# Mutating an antibody Fv against a bacterial thioesterase domain-containing protein

The target is a bacterial thioesterase domain-containing protein.

Target sequence: MASRRTIITALGIEITEATHDRVSGTMPVNENTIQYAGFLHGGASVVLAETLASIGTFLHIDPNTQSCFGTEINASHLRSRTSGTVTGVALPIYKGRTTQVWEIQISGDDGKLVCISRCTCAIVNRPAAGTTSGAKGEPASTQEPE

Starting Fv, numbered sequentially along each chain: VH: QVQLQESGPGLVKPSETLSLTCTVSGFSLRRYGLHWVRQAPGKGLEWLGVIFYFIPPTYNTPFTSRLTISVDTSKNQFSLKLSSVTAADTAVYYCARSGDGGFDHWGQGTLVTVSS VL: EIVLTQSPDFQSVTPKEKVTITCRASQSVMNNLHWYQQKPDQSPKLLIKHASELVSGIPSRFSGSGSGTDFTLTINSLEAEDAATYYCQQSLRSPRTFGQGTKLEIK

Predicted starting complex, target first:
Amino acid sequence: MASRRTIITALGIEITEATHDRVSGTMPVNENTIQYAGFLHGGASVVLAETLASIGTFLHIDPNTQSCFGTEINASHLRSRTSGTVTGVALPIYKGRTTQVWEIQISGDDGKLVCISRCTCAIVNRPAAGTTSGAKGEPASTQEPE
Amino acid sequence: QVQLQESGPGLVKPSETLSLTCTVSGFSLRRYGLHWVRQAPGKGLEWLGVIFYFIPPTYNTPFTSRLTISVDTSKNQFSLKLSSVTAADTAVYYCARSGDGGFDHWGQGTLVTVSS
Amino acid sequence: EIVLTQSPDFQSVTPKEKVTITCRASQSVMNNLHWYQQKPDQSPKLLIKHASELVSGIPSRFSGSGSGTDFTLTINSLEAEDAATYYCQQSLRSPRTFGQGTKLEIK
């Protein structure tokens, strides 16, 4: 990822661990992630959750022939924050050939749960270089997930 | 078998740029966190920074203005450049990957001495 | 920055004894705490990940425990080859940090 202007960088998201069975990251609670009343925006938590699940799914594909993308995300926002840092940990619930589901728990500095989320990601095949899109299947993005 | 190996000059003059390369085999650079860690003689371990191929690098705070970590997937390499070095930058430099928690594989380290 | 403080800095130990090394974090790292062994002139070697998970190939005399801010590495029935410096390391937040190290020597 060479791009410096993404929602991930804008929100200060940092990936701290990325494996086949666990992805974690942090996000500051600051002017870029709060809503106009000064509390951590629930949507910012969802960006963190989507990012972690997408990375987890990406680690299971061949990026030369496959792409992945989120198809559904839900979240329950359980506790507000006004400052500090939140930490998300994503664990796989289901790892299928074309679909993965990850559960993400987001906690504050005190270790208490701020948000719980579930994200479904699809895995799609891309046409090989030099072949036409007339092959069975969807046209695929050649870009890596963000 | 997973392997990482540091290479680069062992002697660097003050104020110049320290350049190191880590060559890897047995795993895809695109699937792991790629780290640099150093250890001054007789001292503890100091984390310098990390790059995942598809996210911007993160650097330890004292190094944000001097450190660049980059990846070349076509060569199975990632690199460190540390500018404006002083004697305080003399250390053994390790490359490492973060796998399933912690740094599960390390290079053997290369001593870099900053001296006139 | 999360500071990790190990105790003791140094310990001289007898083979077959039980050895305990502690690591205290300045703020919670949850279970994102890892332990390494480093012998002279060698790279660090990961022993324990996520506070308590023994890494494949590491002898079962090594174990880890704790969560939050207080962590322990235990070596049951120390062997001579266990003479080394041990480090804890947290991966929860940037920057990743190491403890100052605990050196074990055999008497």
């Amino acid at each position: 990822m060479a791009s410096r202007r993404t929602i991930i960088t804008a929100l200060g998201i940092e990936i701290t661990e990325a494996t086949h069975d666990r992805v974690s990251g942090t996000m500051p609670v600051n002017e870029n992630t709060i809503q106009y009343a000064g509390f951590l925006h629930g949507g910012a938590s969802v960006v963190l959750a989507e990012t972690l699940a997408s990375i987890g799914t990406f680690l299971h594909i061949d990026p030369n022939t496959q792409s992945c993308f989120g198809t559904e995300i839900n979240a329950s926002h359980l506790r507000s924050r006004t400052s500090g840092t939140v930490t998300g940990v994503a664990l796989p619930i289901y790892k299928g050939r074309t679909t993965q589901v990850w559960e993400i728990q987001i906690s504050g500095d005190d270790g208490k749960l701020v948000c719980i989320s579930r994200c479904t990601c699809a895995i799609v095949n891309r046409p090989a270089a030099g072949t036409t899109s007339g092959a069975k299947g969807e046209p695929a993005s050649t870009q890596e997930p963000e | 078998q997973v392997q990482l190996q540091e290479s680069g000059p062992g002697l660097v003059k003050p104020s110049e740029t320290l350049s190191l390369t880590c060559t890897v085999s047995g795993f895809s650079l695109r699937r792991y966190g790629l780290h640099w860690v150093r250890q001054a003689p007789g001292k503890g371990l100091e984390w310098l920074g990390v790059i995942f191929y598809f996210i911007p690098p993160t650097y330890n705070t004292p190094f944000t203005s001097r450190l660049t970590i980059s990846v070349d997937t076509s060569k199975n390499q990632f690199s460190l450049k540390l500018s404006s070095v002083t004697a305080a930058d003399t250390a053994v430099y390790y490359c490492a990957r973060s796998g399933d928690g912690g740094f599960d594989h390390w290079g053997q380290g290369t001593l870099v001495t900053v001296s006139s | 920055e999360i500071v990790l403080t190990q105790s003791p800095d140094f310990q001289s130990v007898t083979p077959k004894e039980k050895v305990t090394i502690t690591c205290r974090a300045s703020q919670s790292v949850m279970n994102n705490l890892h332990w390494y062994q480093q012998k002279p002139d060698q790279s660090p070697k990961l022993l324990i990940k996520h506070a308590s998970e023994l890494v494949s190939g590491i002898p079962s005399r090594f174990s880890g425990s704790g969560s939050g801010t207080d962590f322990t590495l235990t070596i049951n029935s120390l062997e001579a080859e266990d003479a080394a410096t041990y480090y804890c390391q947290q991966s929860l937040r940037s920057p990743r940090t190491f403890g100052q190290g605990t050196k074990l020597e055999i008497k």

Every effect reported here is calculated from a predicted structure of the interface, and nothing is measured.

1. VH R31K+F52Y leaves predicted affinity about the same. VH Lys31 lies against target Leu59 as the arginine does, but its hydrogen bond moves from the backbone of target Ile61 to that of Leu59. VH Tyr52 adds a hydrogen bond to the backbone of target Ala18 and gives up contact with target Ile15. These exchanges may cancel out, and the starting Fv remains the working design.

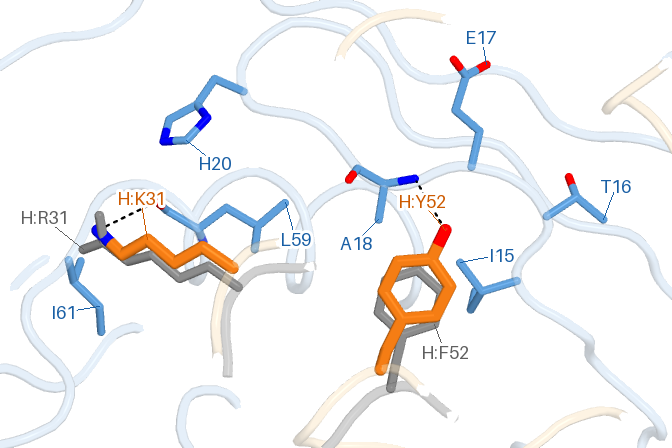
VH R31K+F52Y near target Ile15, Ala18, Leu59 and Ile61, with old side chains gray, new ones orange and target residues blue. These views use one predicted model apiece and draw its polar contacts as dashes; only those that persist from model to model count as bonds in the text.

2. VH Y53H + VL R93Y is a poorer predicted binder and is dropped. Beforehand, VH Tyr53 only grazes the target, while VL Arg93 touches target Thr85 and forms a salt bridge with target Asp109. The variant cannot be placed reliably on the target, so its contacts are unknown and neither mutation can be singled out.

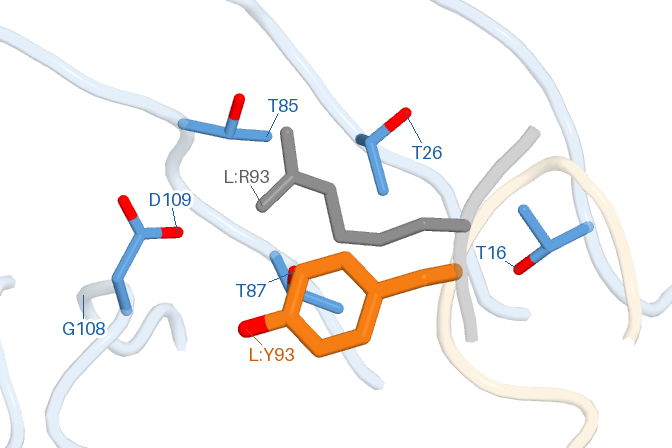
VL R93Y beside target Thr85, Thr87 and Asp109.

3. With VH R30L + VL R93G+S94R, predicted affinity falls. The original residues touch target Pro63, pair with target Asp109 and hydrogen-bond to target Glu14, respectively. No dependable model of the new complex emerges. Glycine may loosen the VL loop, or arginine may be too bulky for the serine's place. The working design is unchanged.

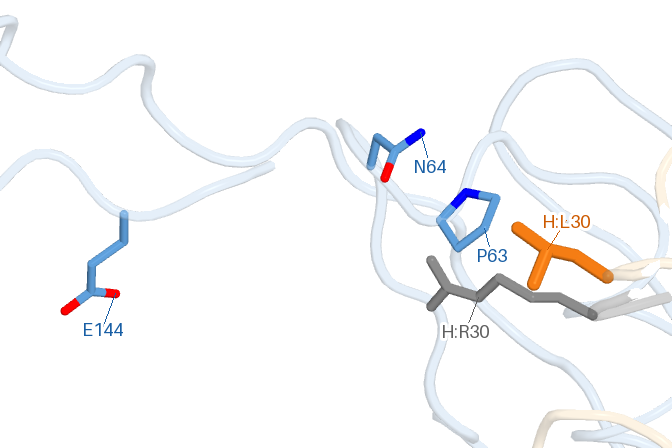
VH R30L near target Pro63 and Asn64.

4. VH F54I + VL R93A makes little difference to predicted binding and is not kept. VH Phe54 rests on Ile55 and Phe58 in a target helix, whereas the smaller isoleucine reaches only Phe58. VL Ala93 loses the salt bridge to target Asp109, which therefore seems dispensable here. New contacts elsewhere, including a hydrogen bond from VH Arg30 to the backbone of target Ile61, may compensate.

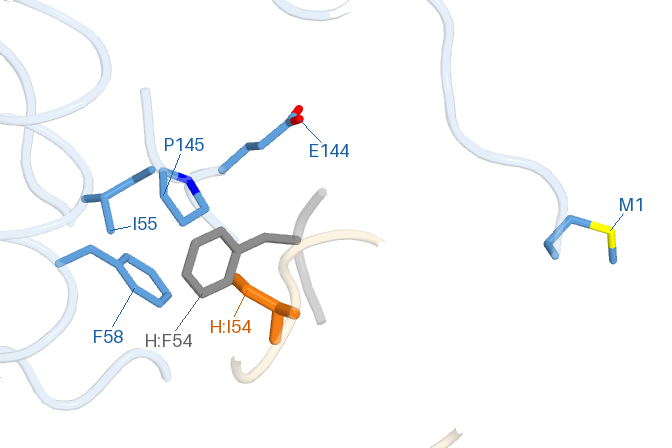
VH F54I next to target Ile55 and Phe58.

5. VH R30I+R31K+F52Y is predicted to strengthen binding and becomes the working design. VH Ile30 keeps the arginine's contact with target Pro63 and adds target Phe58. VH Lys31 hydrogen-bonds to the backbones of target Leu59 and Ile61, while VH Tyr52 sits on target Ile15 and Ala18. Variant 1 differs only in lacking R30I, so this mutation makes the difference, at least alongside the other two. A branched hydrocarbon probably suits the nonpolar proline and phenylalanine rings better than a charged side chain does.

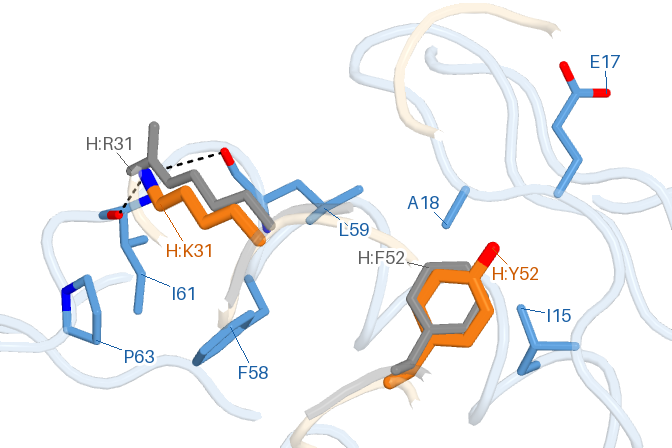
VH R31K+F52Y with target Ile15, Ala18, Leu59 and Ile61.

6. VL R93K holds predicted affinity roughly level. Lysine preserves the positive charge and the salt bridge to target Asp109, and leans on target Thr26 instead of Thr85. The two side chains appear to do much the same job, and the working design retains arginine.

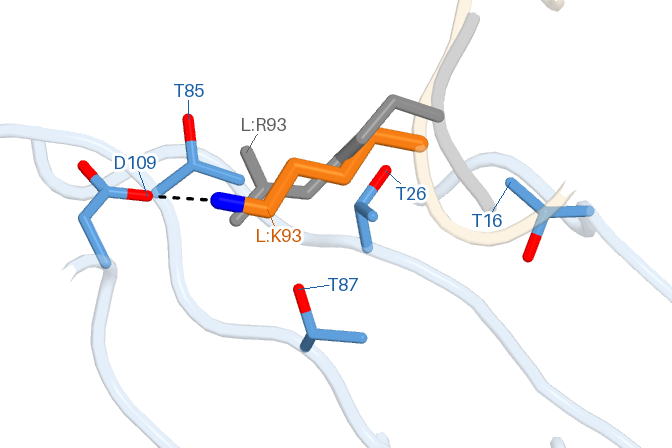
VL R93K among target Thr26, Thr85 and Asp109.

7. For VH D100L, the calculation shows no real preference. Aspartate and leucine alike only brush target Thr19 from this CDR-H3 position. So little contact may explain why exchanging a charge for a hydrocarbon has so little effect. VH Asp100 stays.

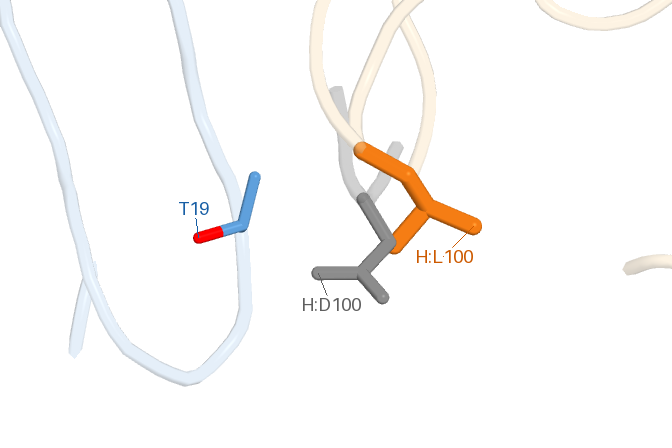
VH D100L near target Thr19.

8. VH Y52H + VL S91A+R96K is disfavored by the calculation and set aside. The smaller VH His52 hardly reaches target Ile15 and Ala18, which the tyrosine covers. VL Lys96 loses the arginine's hydrogen bonds to the backbones of target Ile15 and Thr16, along with its close fit against Thr16. VL residue 91 makes only marginal contact in either form. A looser hold on this target strand is a likely cause, though the mutations are not tested separately.

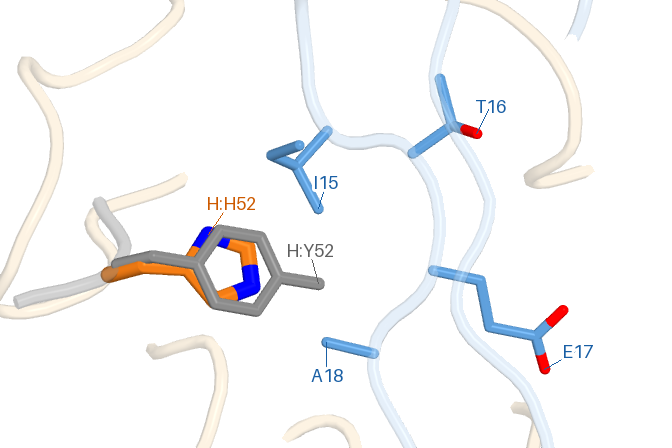
VH Y52H beside target Ile15 through Ala18.

9. VL R96L raises predicted affinity and is carried forward. Leucine cannot make the arginine's hydrogen bonds to the target backbone, but it stays against target Thr16, unlike the lysine in variant 8. Nearby, the backbone of VL Ser91 gains a hydrogen bond to Thr16, and VH Thr58 and VL Ser94 settle against target Glu14. A compact nonpolar residue may let the surrounding loops fit the strand more closely, which could outweigh the lost bonds.

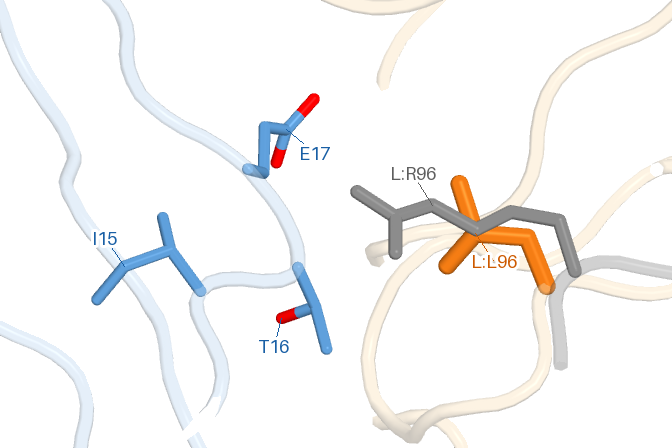
VL R96L with target Ile15, Thr16 and Glu17.

10. On introducing VH Y52D + VL S94R, predicted affinity falls sharply. The working design has VH Tyr52 on target Ile15 and Ala18, and VL Ser94 hydrogen-bonded to target Glu14, but the variant has no trustworthy binding geometry. Aspartate would bring a charge to a nonpolar patch, and arginine, also present in variant 3, might crowd Glu14 despite its complementary charge. Either could be responsible, and neither is kept.

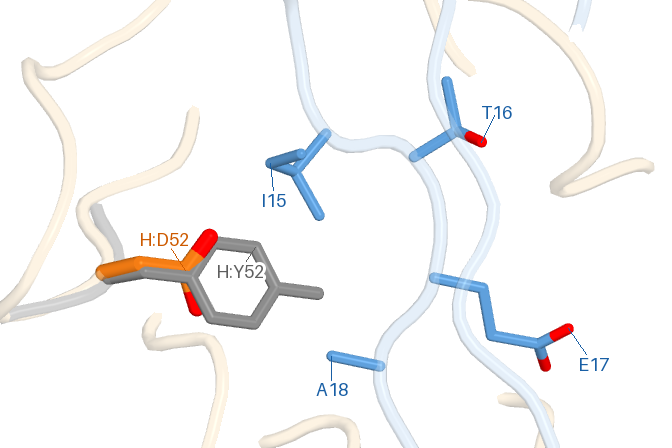
VH Y52D, overlaid on the working design's pose, near target Ile15 and Ala18.

11. VH T58R+D100L is predicted to weaken binding and is discarded. VH Arg58 gains a salt bridge with target Glu14. However, VH Asp100 by now hydrogen-bonds to target His20, which leucine can only lie against, so the neutral result of variant 7 may no longer apply. VL His50 also loses its hold on target Glu17, and VH Tyr52 slips off target Ile15. The new salt bridge apparently fails to repay these losses.

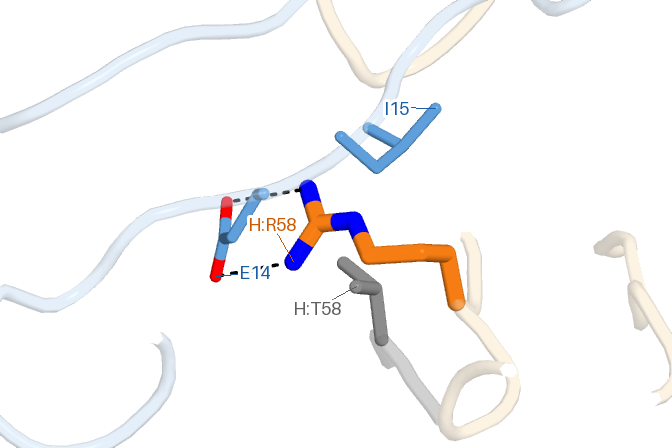
VH T58R beside target Glu14 and Ile15.

12. VH S98L+D100T gives a poorer predicted binder, so the working design stands. VH Leu98 reaches target Glu17 and Thr19, where serine has no consistent contact, but VH Thr100 lacks the hydrogen bond to target His20. VL His50 and Ser94 also lose their packing against target Glu17 and Glu14, respectively. As in variant 11, a new contact seems to come at the expense of established ones.

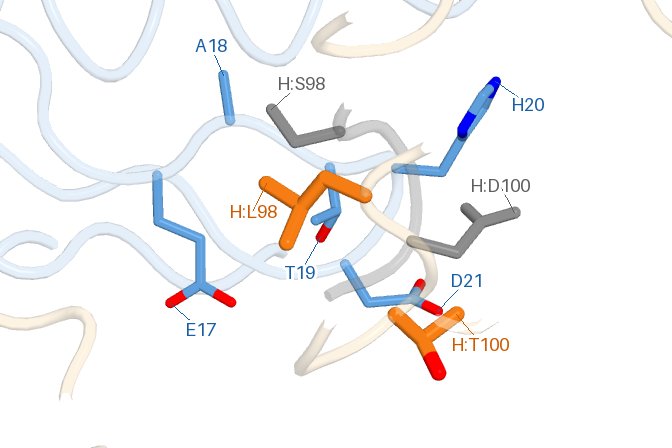
VH S98L+D100T near target Glu17, Thr19 and His20.

13. VH I55V + VL R93K is favored by the calculation and becomes the working design. Valine, one carbon smaller, touches target Ile8 and Ile15 just as isoleucine does. VL Lys93 keeps the salt bridge to target Asp109 but sheds the arginine's contacts with target Thr26 and Thr87. The contacts do not explain the gain. Variant 6 hints that the valine matters, since R93K alone is neutral there, but that comparison uses an earlier design.

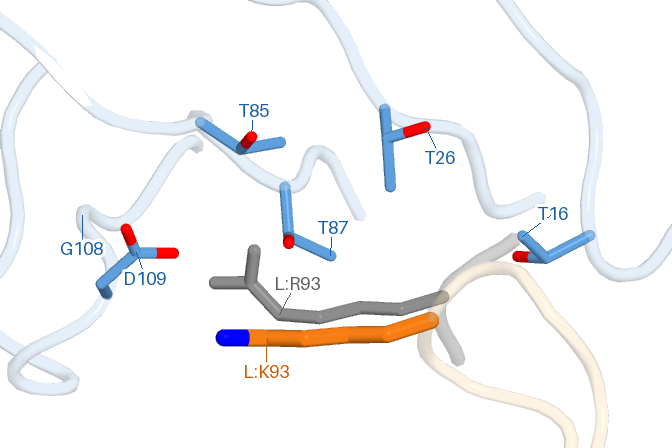
VL R93K with target Thr26, Thr87 and Asp109.

14. With VH S98Q, predicted binding is essentially unchanged. Glutamine extends to target Glu17 and hydrogen-bonds to the backbone of target Ala18, contacts that serine lacks. The cost of immobilizing a flexible polar side chain and stripping its water may offset them. VH Ser98 is retained.

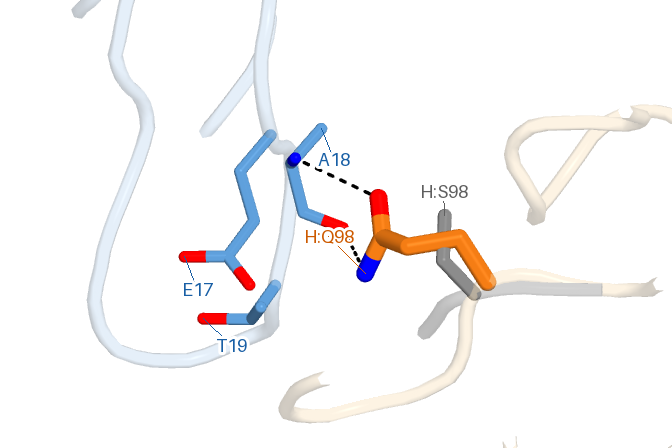
VH S98Q next to target Glu17, Ala18 and Thr19.

15. VH Y52L+Y53F is a far poorer predicted binder and is not adopted. Leucine removes the aromatic ring that covers target Ile15 and Ala18, while VH Tyr53 has no lasting target contact to lose. This makes position 52 the likelier cause, although the new complex is too uncertain to inspect and position 53 could influence loop shape.

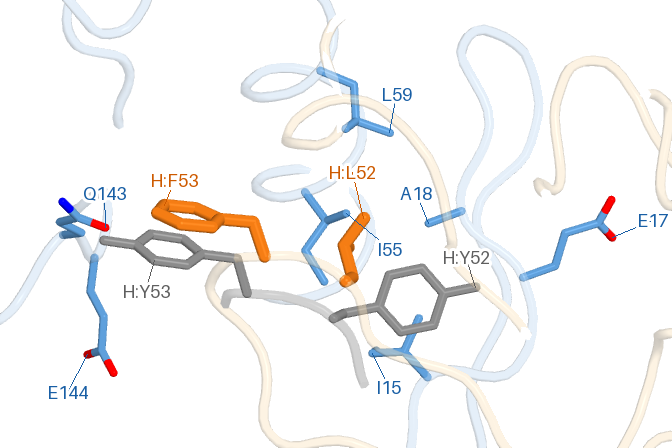
VH Y52L+Y53F near target Ile15, Ala18, Ile55 and Leu59.

The best design overall is variant 13, a far better predicted binder than the starting Fv, with a confidently modelled interface. It carries VH R30I+R31K+F52Y+I55V and VL R93K+R96L.

Final sequence: VH: QVQLQESGPGLVKPSETLSLTCTVSGFSLIKYGLHWVRQAPGKGLEWLGVIYYFVPPTYNTPFTSRLTISVDTSKNQFSLKLSSVTAADTAVYYCARSGDGGFDHWGQGTLVTVSS VL: EIVLTQSPDFQSVTPKEKVTITCRASQSVMNNLHWYQQKPDQSPKLLIKHASELVSGIPSRFSGSGSGTDFTLTINSLEAEDAATYYCQQSLKSPLTFGQGTKLEIK

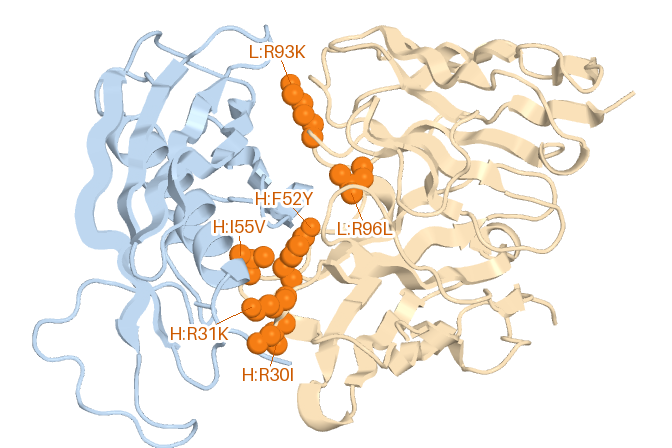
The final complex, with the target pale blue, the binder pale orange and side chains that differ from the start as orange spheres.

On the target's nonpolar surfaces, the predictions favor hydrophobic side chains: isoleucine at VH 30 against target Pro63, and an aromatic ring at VH 52 over target Ile15 and Ala18. VH Phe54 on target Ile55 and Phe58, and VH Val55 on target Ile8 and Ile15, complete this packing. At VL 96, leucine is preferred to arginine against target Thr16.

Around these, the favored design keeps a network of polar partners. VH Lys31 bonds to the target backbone at Leu59 and Ile61, VH Asp100 to target His20, and VL Lys93 to target Asp109. VL Ser94 engages target Glu14, while VL Asn32, His50 and Ser91 surround target Glu17, and VL Asn31 and Asn32 hold target Arg22.

The predictions disfavor variants with histidine, aspartate or leucine at VH 52, arginine at VL 94 or VH 58, a replacement for VH Tyr53, or the loss of VH Asp100 once it bonds to target His20. All of these warnings come from combined mutations, so each is tentative. More broadly, an added salt bridge or hydrogen bond does not by itself raise predicted affinity, and should be weighed against what happens to the neighboring contacts.